# Fitting a minibinder to leucyl/phenylalanyl-tRNA–protein transferase

This site on the bacterial leucyl/phenylalanyl-tRNA–protein transferase poses a mixed chemical problem. Aromatic side chains, which favor burial, share the surface with acidic and basic ones, which are costly to take out of water without a partner. A binder has to accommodate both.

Target sequence: MTRTILSPELLLNAYRQGIFPMADERGEIGWYEPLRRAIIPLDERFHVPRRLARTVRAGVFTVTFDTAFEEVIRGCAEPAPGRETTWISPEIIRAYTELHRLGYAHSVECWRDGQLAGGLYGVAIGGLFAGESMFHRVRDASKVALVHLVERLRHGGFVLLDSQFIVGPHMLQFGTIEIPRSEYHRLLRQALAVRAVW

Starting binder, 85 residues: FEIETLYDQFKRLAKRFLKALKKYKKNKSKETLARMEEIYVKMEYIYEILKNNPKSFDITPEELKEMKKILKKFKKELKEIKKNQ

Structure prediction before any mutation:
């Protein structure tokens, strides 16, 4: 049995085409391109619920970027209540850690009491950020990470935040929308021409 | 890229579960039971994605109903096996 090797070139080429990978139960890579795509708006449509905004302002978490990428992606791969499995295989961890070393993949870390409380990771190409996964060990940590991600993306001149599909209805509170694949491709082409700064 | 669908993956997993169940009934291997549990959990995860994104993945209400039936059947099989351990 020959497993797919996820090179940086293969992964970046897939994202530029609106395609993303997920691992099956055997660790084999499948490639997906849904008929409608979930995105999180980076403009005024992005909403932060009032309670979450208070948590962010209170500084409950210390937030960092790119300081613990491998810990974050491994946290996203861990079984959790309500999520007993993930699509993140050992090969995906290896491949995205390599993308991180090359400057394409990034993480947001939320720390509390010196411990990783939650975070997210994704891939940046031009003005696109493809949000890959998030996790929390402490309530709200992943949502705080998302708020800080959007702030950073705005300041860096990013124009498209991809979330692939809606993982659960709670994501709608941030203004997440589904758009047709054809509209996603138009936005993606525009985003790839932008020189955003992480 | 060969583009896959999550519904095809769900169907493939169902076949793998039934094959593993047949093996388990012959040999009662702990490794086979662990495999069945992994397959079931992955099928549940796929079902939740499809339920939350039916238009994105072109899933009908009838297909969701069929998947839920299969999951209930497989859960019952796993419960019976564990009850007899």
């Amino acid at each position: 049995m020959t497993r797919t090797i996820l090179s940086p070139e293969l992964l970046l080429n897939a994202y530029r085409q609106g395609i993303f990978p997920m691992a099956d139960e055997r660790g084999e890579i499948g490639w997906y391109e849904p008929l409608r795509r979930a995105i999180i708006p980076l403009d005024e449509r992005f909403h932060v619920p009032r309670r979450l905004a208070r948590t962010v302002r209170a500084g409950v978490f210390t937030v960092t970027f790119d300081t613990a990428f491998e810990e974050v992606i491994r946290g996203c791969a861990e079984p959790a209540p309500g999520r007993e499995t993930t699509w993140i295989s050992p090969e995906i961890i290896r491949a995205y850690t390599e993308l991180h070393r090359l400057g394409y993949a990034h993480s947001v870390e939320c720390w509390r009491d010196g411990q990783l409380a939650g975070g997210l990771y994704g891939v940046a190409i031009g003005g696109l950020f493809a949000g890959e996964s998030m996790f929390h060990r402490v309530r709200d940590a992943s949502k705080v990470a998302l708020v800080h991600l959007v702030e950073r993306l705005r300041h860096g001149g990013f124009v498209l935040l991809d979330s692939q599909f809606i993982v659960g209805p709670h994501m709608l509170q941030f203004g997440t929308i589904e758009i047709p694949r054809s509209e996603y491709h138009r936005l993606l082409r525009q985003a790839l021409a932008v020189r955003a700064v992480w | 890229f060969e583009i896959e669908t999550l519904y095809d993956q769900f169907k493939r997993l169902a076949k793998r579960f039934l094959k593993a169940l047949k093996k388990y009934k012959k040999n009662k291997s702990k490794e086979t039971l662990a495999r069945m549990e992994e397959i079931y959990v992955k099928m549940e995860y796929i079902y939740e994605i499809l339920k939350n994104n039916p238009k994105s993945f072109d899933i009908t209400p009838e297909e969701l109903k069929e998947m839920k039936k299969i999951l209930k059947k497989f859960k019952k099989e796993l419960k019976e096996i564990k009850k007899n351990q």

A script changed a few binder residues at each step, and the variant was compared with the best design so far, the parent sequence. All structures and outcomes here were computed, and none was checked by experiment.

## The second helix and the loops

Step 1 combined p.Arg12Ala, p.Val41Met and p.Ile49Phe. Arg12 had grazed the target's Asp24, Val41 had rested on its Glu84 and Thr85, and Ile49 on its Phe165. Predicted affinity was far lower. The variant could not be placed reliably on the target, leaving no contacts to explain the loss.

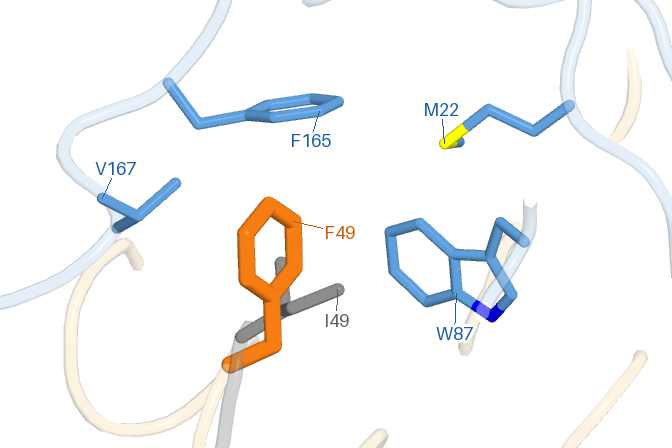
The p.Ile49Phe change, old side chain gray and new orange, with target Met22, Trp87, Phe165 and Val167 in blue. Here and below, any dashes link polar atoms that lie close in one sampled model; the text follows the consensus of the predictions, so the two can differ.

Step 2 brought p.Glu4Tyr and p.Ser56Phe. Glu4 had paired backbones with target Trp31 and leaned on Tyr32, while Ser56 had hydrogen-bonded to the target's Glu178 and the backbone of Leu35 and Arg36. The predicted effect was strongly negative, and again no dependable pose emerged. A phenyl ring cannot replace serine's hydroxyl and may not fit its space, although the tyrosine could also have contributed.

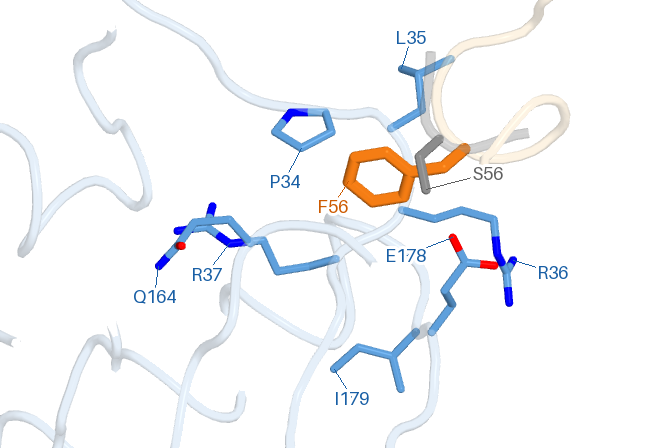
The p.Ser56Phe change, overlaid on the parent's pose, near target Leu35, Arg36 and Glu178.

In step 3, p.Val41Tyr replaced the valine lying on target Glu84 and Thr85, and p.Ile46Val shortened a residue with no regular target contact. Computed binding went up, and both changes entered the parent sequence. Tyr41 kept valine's partners, perhaps covering them more fully with its broad ring, while Val46 stayed off the target. The binder's Arg16 also gained a salt bridge to target Asp24.

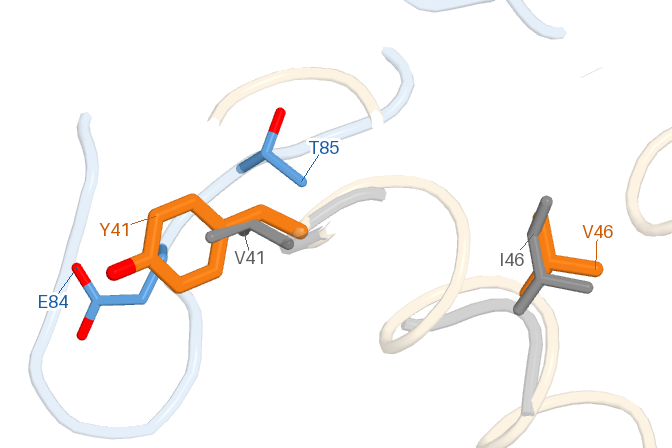
The p.Val41Tyr and p.Ile46Val changes with target Glu84 and Thr85.

Step 4 introduced p.Lys42Phe, p.Glu44Lys and p.Lys55Arg. Lys42 had lain against target Asp24, Glu25 and Thr85 and hydrogen-bonded to the Thr86 backbone. Glu44 had lacked a steady partner, and Lys55 had touched target Arg36. The modelled interface improved, so all three were carried forward.

Phe42 gave up the hydrogen bond but kept the packing and reached target Trp87. Lys44 brushed target Glu84, and Arg55 stayed on Arg36 despite their like charges. Extra buried surface and a positive charge near Glu84 may both have helped.

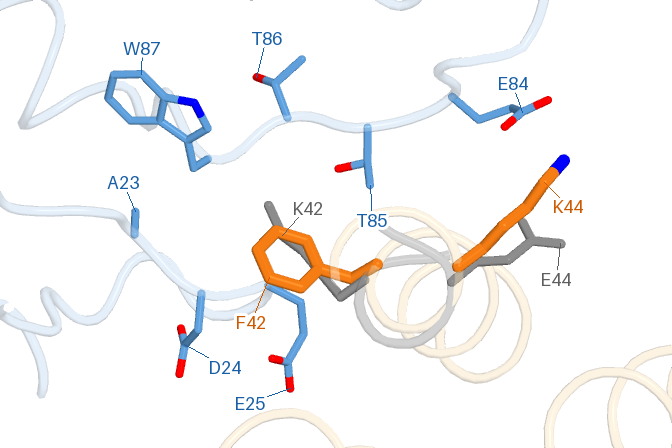
The p.Lys42Phe and p.Glu44Lys changes among target Asp24, Glu25, Glu84, Thr85 and Trp87.

## Around the target's Asp24 and Glu25

Step 5 made p.Leu13Met, p.Phe57Leu and p.Asp58Ala, at residues that had touched the target's Glu25, its Pro34 and Phe165, and its Leu35, respectively. The set was predicted to be severely deleterious, with no trustworthy placement of the binder. Removing the ring between Pro34 and Phe165 is a plausible cause, though it was never tested alone.

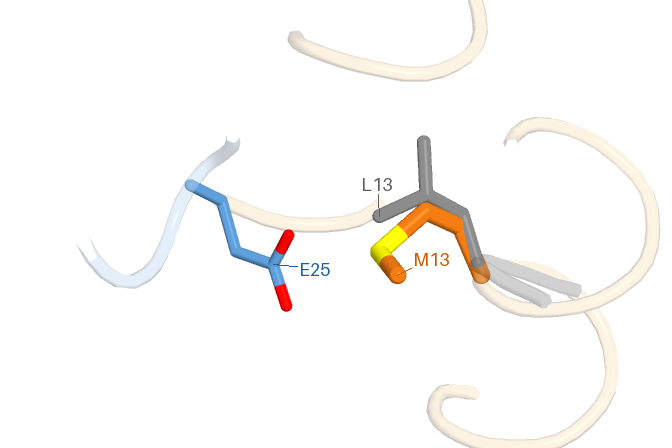
The p.Leu13Met change, superimposed on the parent's pose, beside target Glu25.

Step 6 joined p.Glu4Gln, p.Leu13Lys and p.Tyr45Leu. Glu4 had sat along target Trp31 and Tyr32, Leu13 against Glu25, and Tyr45 against Trp87, with a hydrogen bond to it. Predicted affinity was higher, and this variant became the parent sequence.

Gln4 preserved the old contacts. Lys13 formed salt bridges with both Asp24 and Glu25 of the target, while the binder's Arg16 and Arg35 lost theirs to that pair. Leu45 settled against target Thr85, Thr86 and Trp87. An amine suits two carboxylates better than leucine does, which probably mattered, but the repacking at position 45 may share the credit.

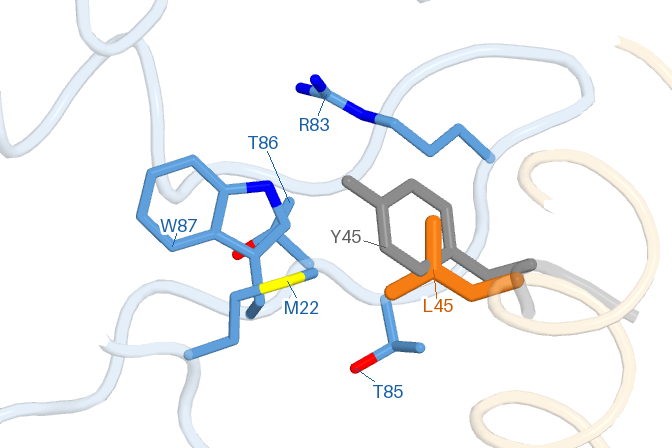
The p.Tyr45Leu change beside target Thr85, Thr86 and Trp87.

Step 7 paired p.Phe1Val with p.Lys13Ile. Phe1 had nestled among target Leu10, Asn13, Ala14, Gln17, Ile19 and Trp31, and Lys13 had bridged the acidic pair. Computed binding went down. Val1 reached only Ile19 and Trp31, and Ile13 touched Glu25 without any salt bridge. Lost packing and lost charge pairing could each account for the decline.

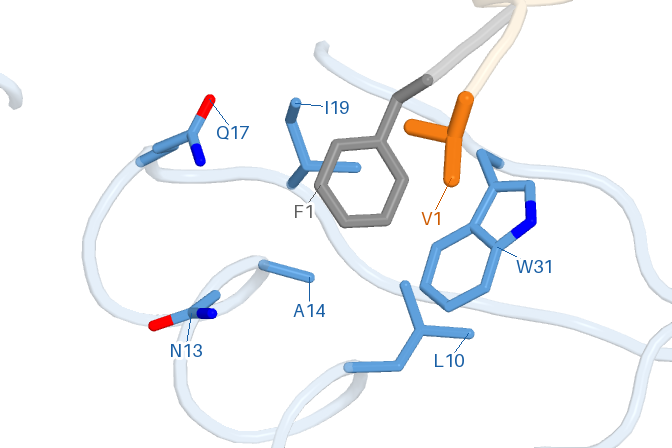
The p.Phe1Val change amid target Leu10, Asn13, Ala14, Gln17, Ile19 and Trp31.

Step 8 tried p.Lys13Ile with p.Glu2Phe and p.Phe42Lys. Glu2 had only skimmed target Trp31, whereas Lys13 and Phe42 had both contacted Asp24 and Glu25. The predicted effect was negative. Phe2 remained peripheral, Ile13 again had no salt bridges, and Lys42 hydrogen-bonded to target Thr85 and Thr86 without pairing with either acid. A lysine at 42 apparently could not stand in for one at 13.

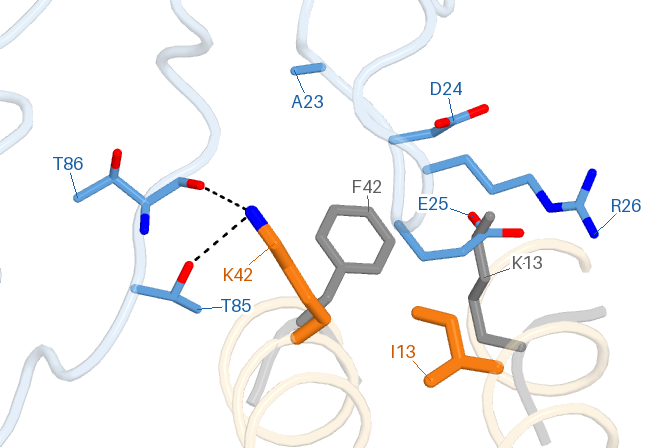
The p.Phe42Lys and p.Lys13Ile changes near target Asp24, Glu25, Thr85 and Thr86.

## The Trp87 loop and the binder's N-terminus

Step 9 applied p.Phe42Asn, p.Leu45Ile and p.Ile49Val. The old side chains had covered the target's acidic pair, its Thr85 to Trp87 stretch, and its Phe165, respectively. The modelled interface deteriorated sharply. Asn42 left the acids for Glu84 and Thr85, Ile45 shifted to target Gly82, Arg83 and Glu84, and Val49 still met Phe165. The new partners suggest that the helix had slipped along the target loop.

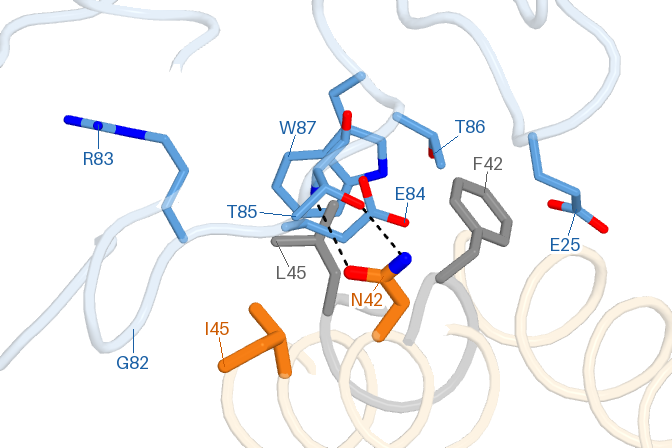
The p.Leu45Ile and p.Phe42Asn changes with target Glu25 and the Gly82 to Trp87 loop.

Step 10 consisted of p.Phe1Tyr, p.Leu6Ala and p.Asn53Leu. Phe1 had occupied the target pocket around Ile19, Leu6 had touched target Tyr32, and Asn53 had packed on target Phe165 and Ile166, hydrogen-bonding to the latter's backbone. Computed binding fell steeply, and the pose became too uncertain to read. Leucine cannot make that side-chain hydrogen bond, but any of the changes might have been responsible.

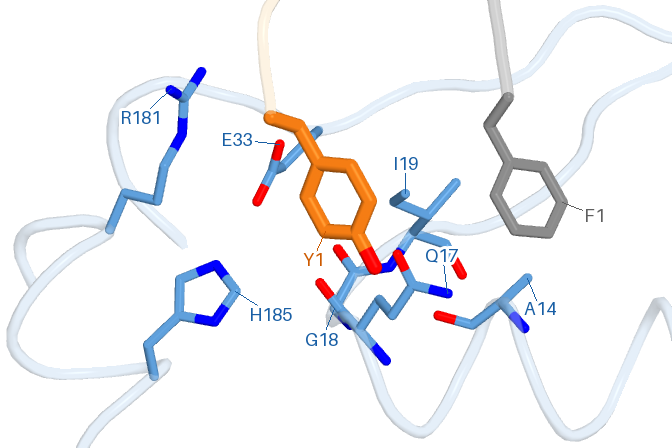
The p.Phe1Tyr change, laid over the parent's pose, near target Ala14, Gln17 and Ile19.

Step 11 comprised p.Glu2Gln, p.Leu6Ile and p.Asp58Glu, where the binder had grazed target Trp31 and touched Tyr32 and Leu35, respectively. Predicted affinity was lower. All those contacts survived, and Ile6 added target Met22, so the contacts do not explain the drop.

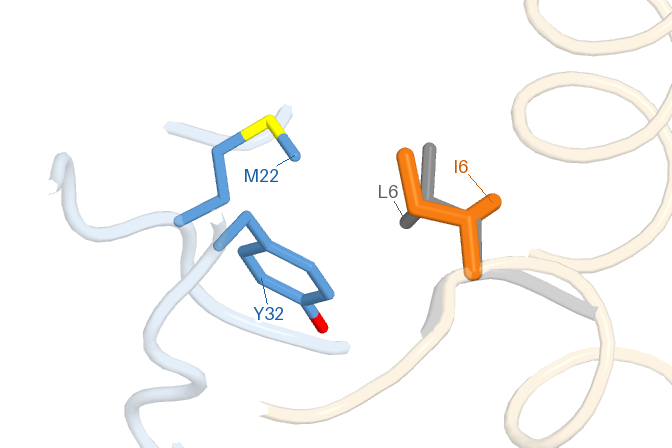
The p.Leu6Ile change with target Met22 and Tyr32.

## The Trp31 strand and the rim

In step 12, p.Gln4Glu restored the original residue alongside target Trp31 and Tyr32, and p.Glu38Lys reversed a charge that had rested against target Glu25. The pair was predicted to be neutral, and the parent sequence stayed. Glu4 kept the backbone hydrogen bond, and Lys38 touched Glu25 without forming a salt bridge. Proximity to an acid was seemingly not enough.

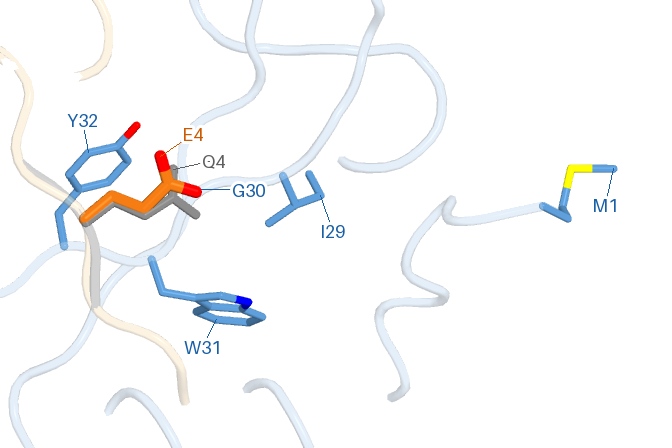
The p.Gln4Glu change along target Gly30, Trp31 and Tyr32.

Step 13 used p.Gln4Asn, p.Thr5Asn and p.Phe42Met. Gln4 had paired with target Trp31, Thr5 had brushed Tyr32, and Phe42 had covered Asp24 and Glu25. Computed binding hardly moved, and nothing was kept. Asn4 retained the backbone pairing and added a hydrogen bond to Trp31, while Asn5 drifted out of contact. Met42 touched the same acids, suggesting that a long, flexible nonpolar chain could substitute for the ring.

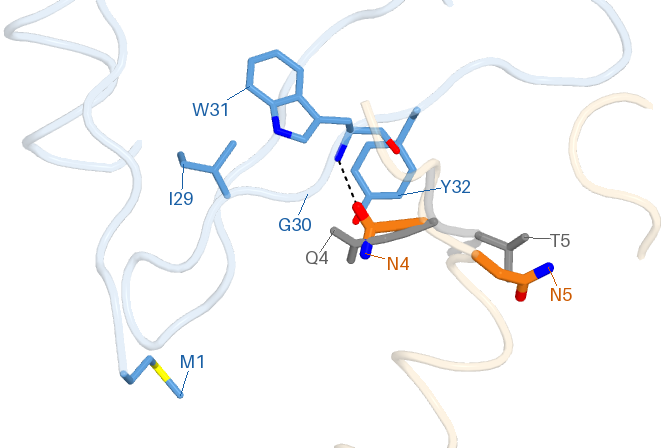
The p.Gln4Asn and p.Thr5Asn changes beside target Gly30, Trp31 and Tyr32.

Step 14 coupled p.Arg12Met, at a residue just reaching target Met1, with p.Tyr41Phe, on target Glu84 and Thr85. Predicted affinity was about the same, and the parent sequence stood. Met12 had no steady contact and Phe41 kept both partners, so the tyrosine's hydroxyl appeared dispensable.

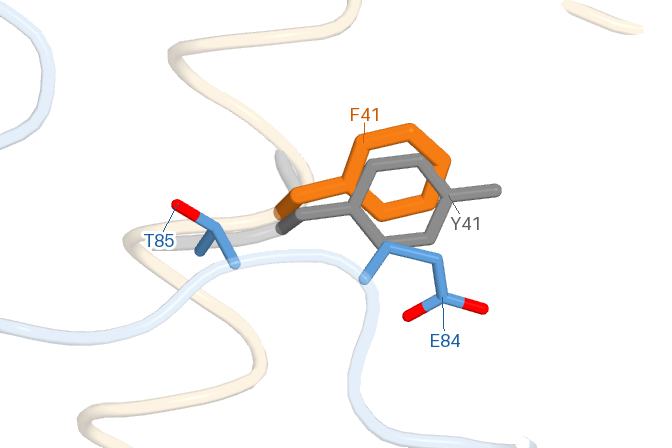
The p.Tyr41Phe change against target Glu84 and Thr85.

## Along the second helix and both ends of the site

Step 15 grouped p.Glu2Ser, p.Phe42Leu and p.Lys44Glu. Glu2 had skimmed target Trp31, Phe42 had lain on the acidic pair, and Lys44 had formed a salt bridge with target Glu84 in this parent. The predicted effect was large and negative. Ser2 stayed marginal, and Leu42 kept its partners and added target Thr85. However, Glu44 lost contact, probably repelled by Glu84, and the binder's Lys13 let go of target Asp24.

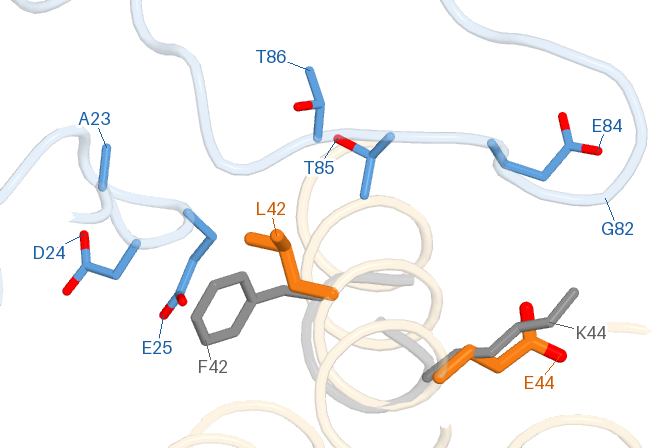
The p.Phe42Leu and p.Lys44Glu changes near target Asp24, Glu25, Glu84 and Thr85.

Step 16 combined p.Phe1Tyr, p.Glu38Met and p.Phe42Leu. Phe1 had filled its target pocket, Glu38 had touched target Glu25, and Phe42 both acids. The modelled interface deteriorated badly. Tyr1 hydrogen-bonded to the backbone of target Leu10 and Ala14 but lost Asn13 and Gln17, while Met38 stayed on Glu25. Leu42 again added Thr85, and Lys13 again lost Asp24. That repetition hints that leucine at 42 disturbed the neighboring salt bridge, though Tyr1 may also have been costly.

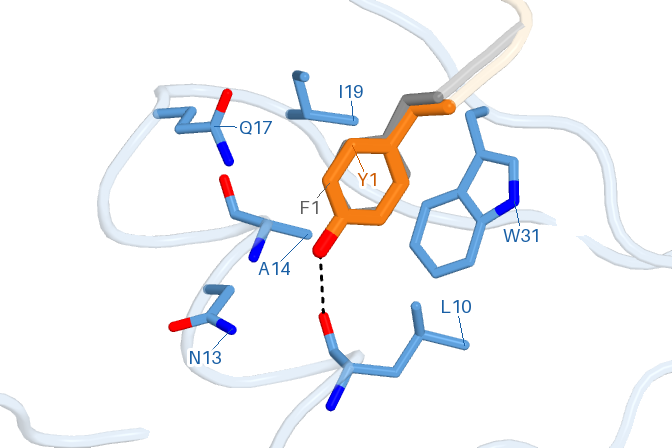
The p.Phe1Tyr change amid target Leu10, Asn13, Ala14, Gln17, Ile19 and Trp31.

Step 17 brought p.Gln4Glu, p.Arg12Lys and p.Leu18Glu. Gln4 had run along target Trp31 and Tyr32, Arg12 had grazed target Met1, and Leu18 had no regular partner. The predicted effect was negligible, leaving the parent sequence in place. Glu4 kept its contacts, and Lys12 and Glu18 made no lasting ones. With step 12, this suggested that p.Glu4Gln had contributed little in step 6.

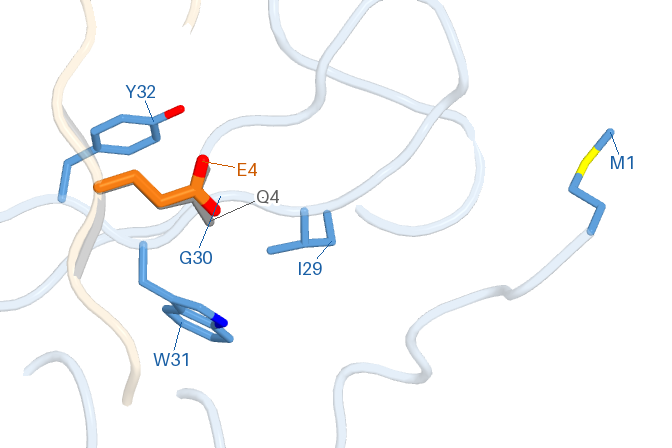
The p.Gln4Glu change next to target Trp31 and Tyr32.

Step 18 made p.Arg16Asp, p.Ile49Phe and p.Asn52Ile. Arg16 had sat near the like-charged target Arg26, Ile49 on target Phe165, and Asn52 had hydrogen-bonded to the target's Val167 backbone. The set was predicted to be strongly deleterious. Asp16 found no partner, Phe49 added target Trp87, and Ile52 touched Gly168 without the hydrogen bond. That lost bond, crowding at 49 or a new acid near the target's Glu25 might each have hurt.

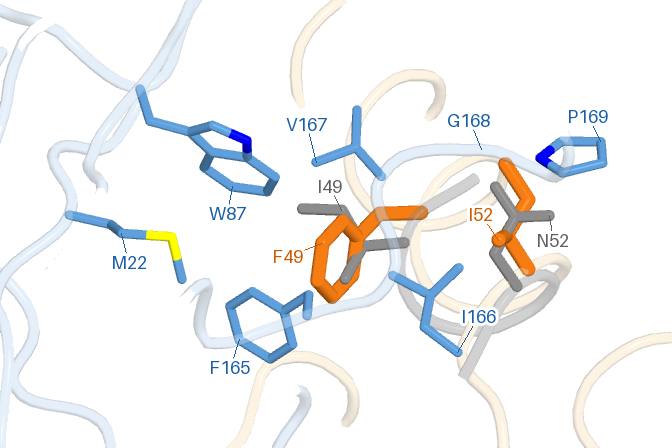
The p.Asn52Ile and p.Ile49Phe changes near target Trp87, Phe165, Val167 and Gly168.

## The resulting interface

The best design came from step 6 and carried p.Glu4Gln, p.Leu13Lys, p.Val41Tyr, p.Lys42Phe, p.Glu44Lys, p.Tyr45Leu, p.Ile46Val and p.Lys55Arg. Its predicted affinity was far higher than the starting binder's, and its interface was modelled with confidence.

Its sequence: FEIQTLYDQFKRKAKRFLKALKKYKKNKSKETLARMEEIYYFMKLVYEILKNNPRSFDITPEELKEMKKILKKFKKELKEIKKNQ

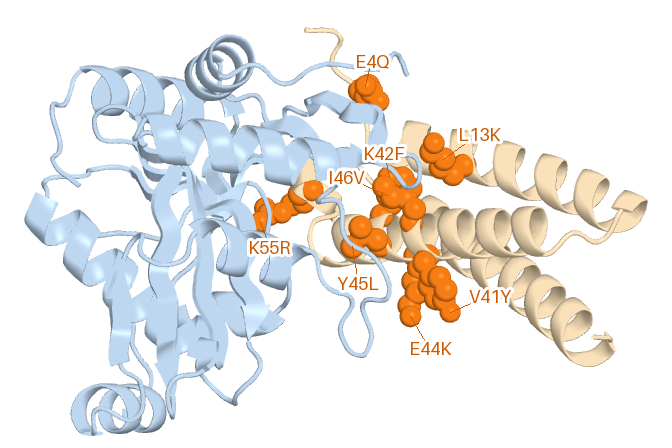
The final complex, target pale blue and binder pale orange, with side chains that differ from the start as orange spheres.

Since changes always came in groups, preferences at single positions remain inferences. The predictions favored lysine at binder position 13, facing target Asp24 and Glu25, and at 44, facing Glu84. Between them they favored nonpolar cover: an aromatic ring at 41, phenylalanine or methionine at 42, and leucine at 45 against the target's Trp87 loop.

At one end, they favored Phe1 in the pocket by target Ile19 and Trp31. Position 4 paired through its backbone and accepted glutamate, glutamine or asparagine. At the other end, they favored keeping Ile49 and Phe57 on target Phe165, with Asn52, Asn53 and Ser56 supplying hydrogen bonds.

The substitutions to avoid, judging by the predictions, were valine or tyrosine at binder position 1, isoleucine at 13, leucine or asparagine at 42, an acid at 44, a larger or smaller residue at 49, and hydrophobic replacements for the hydrogen-bonding residues at 52, 53 and 56.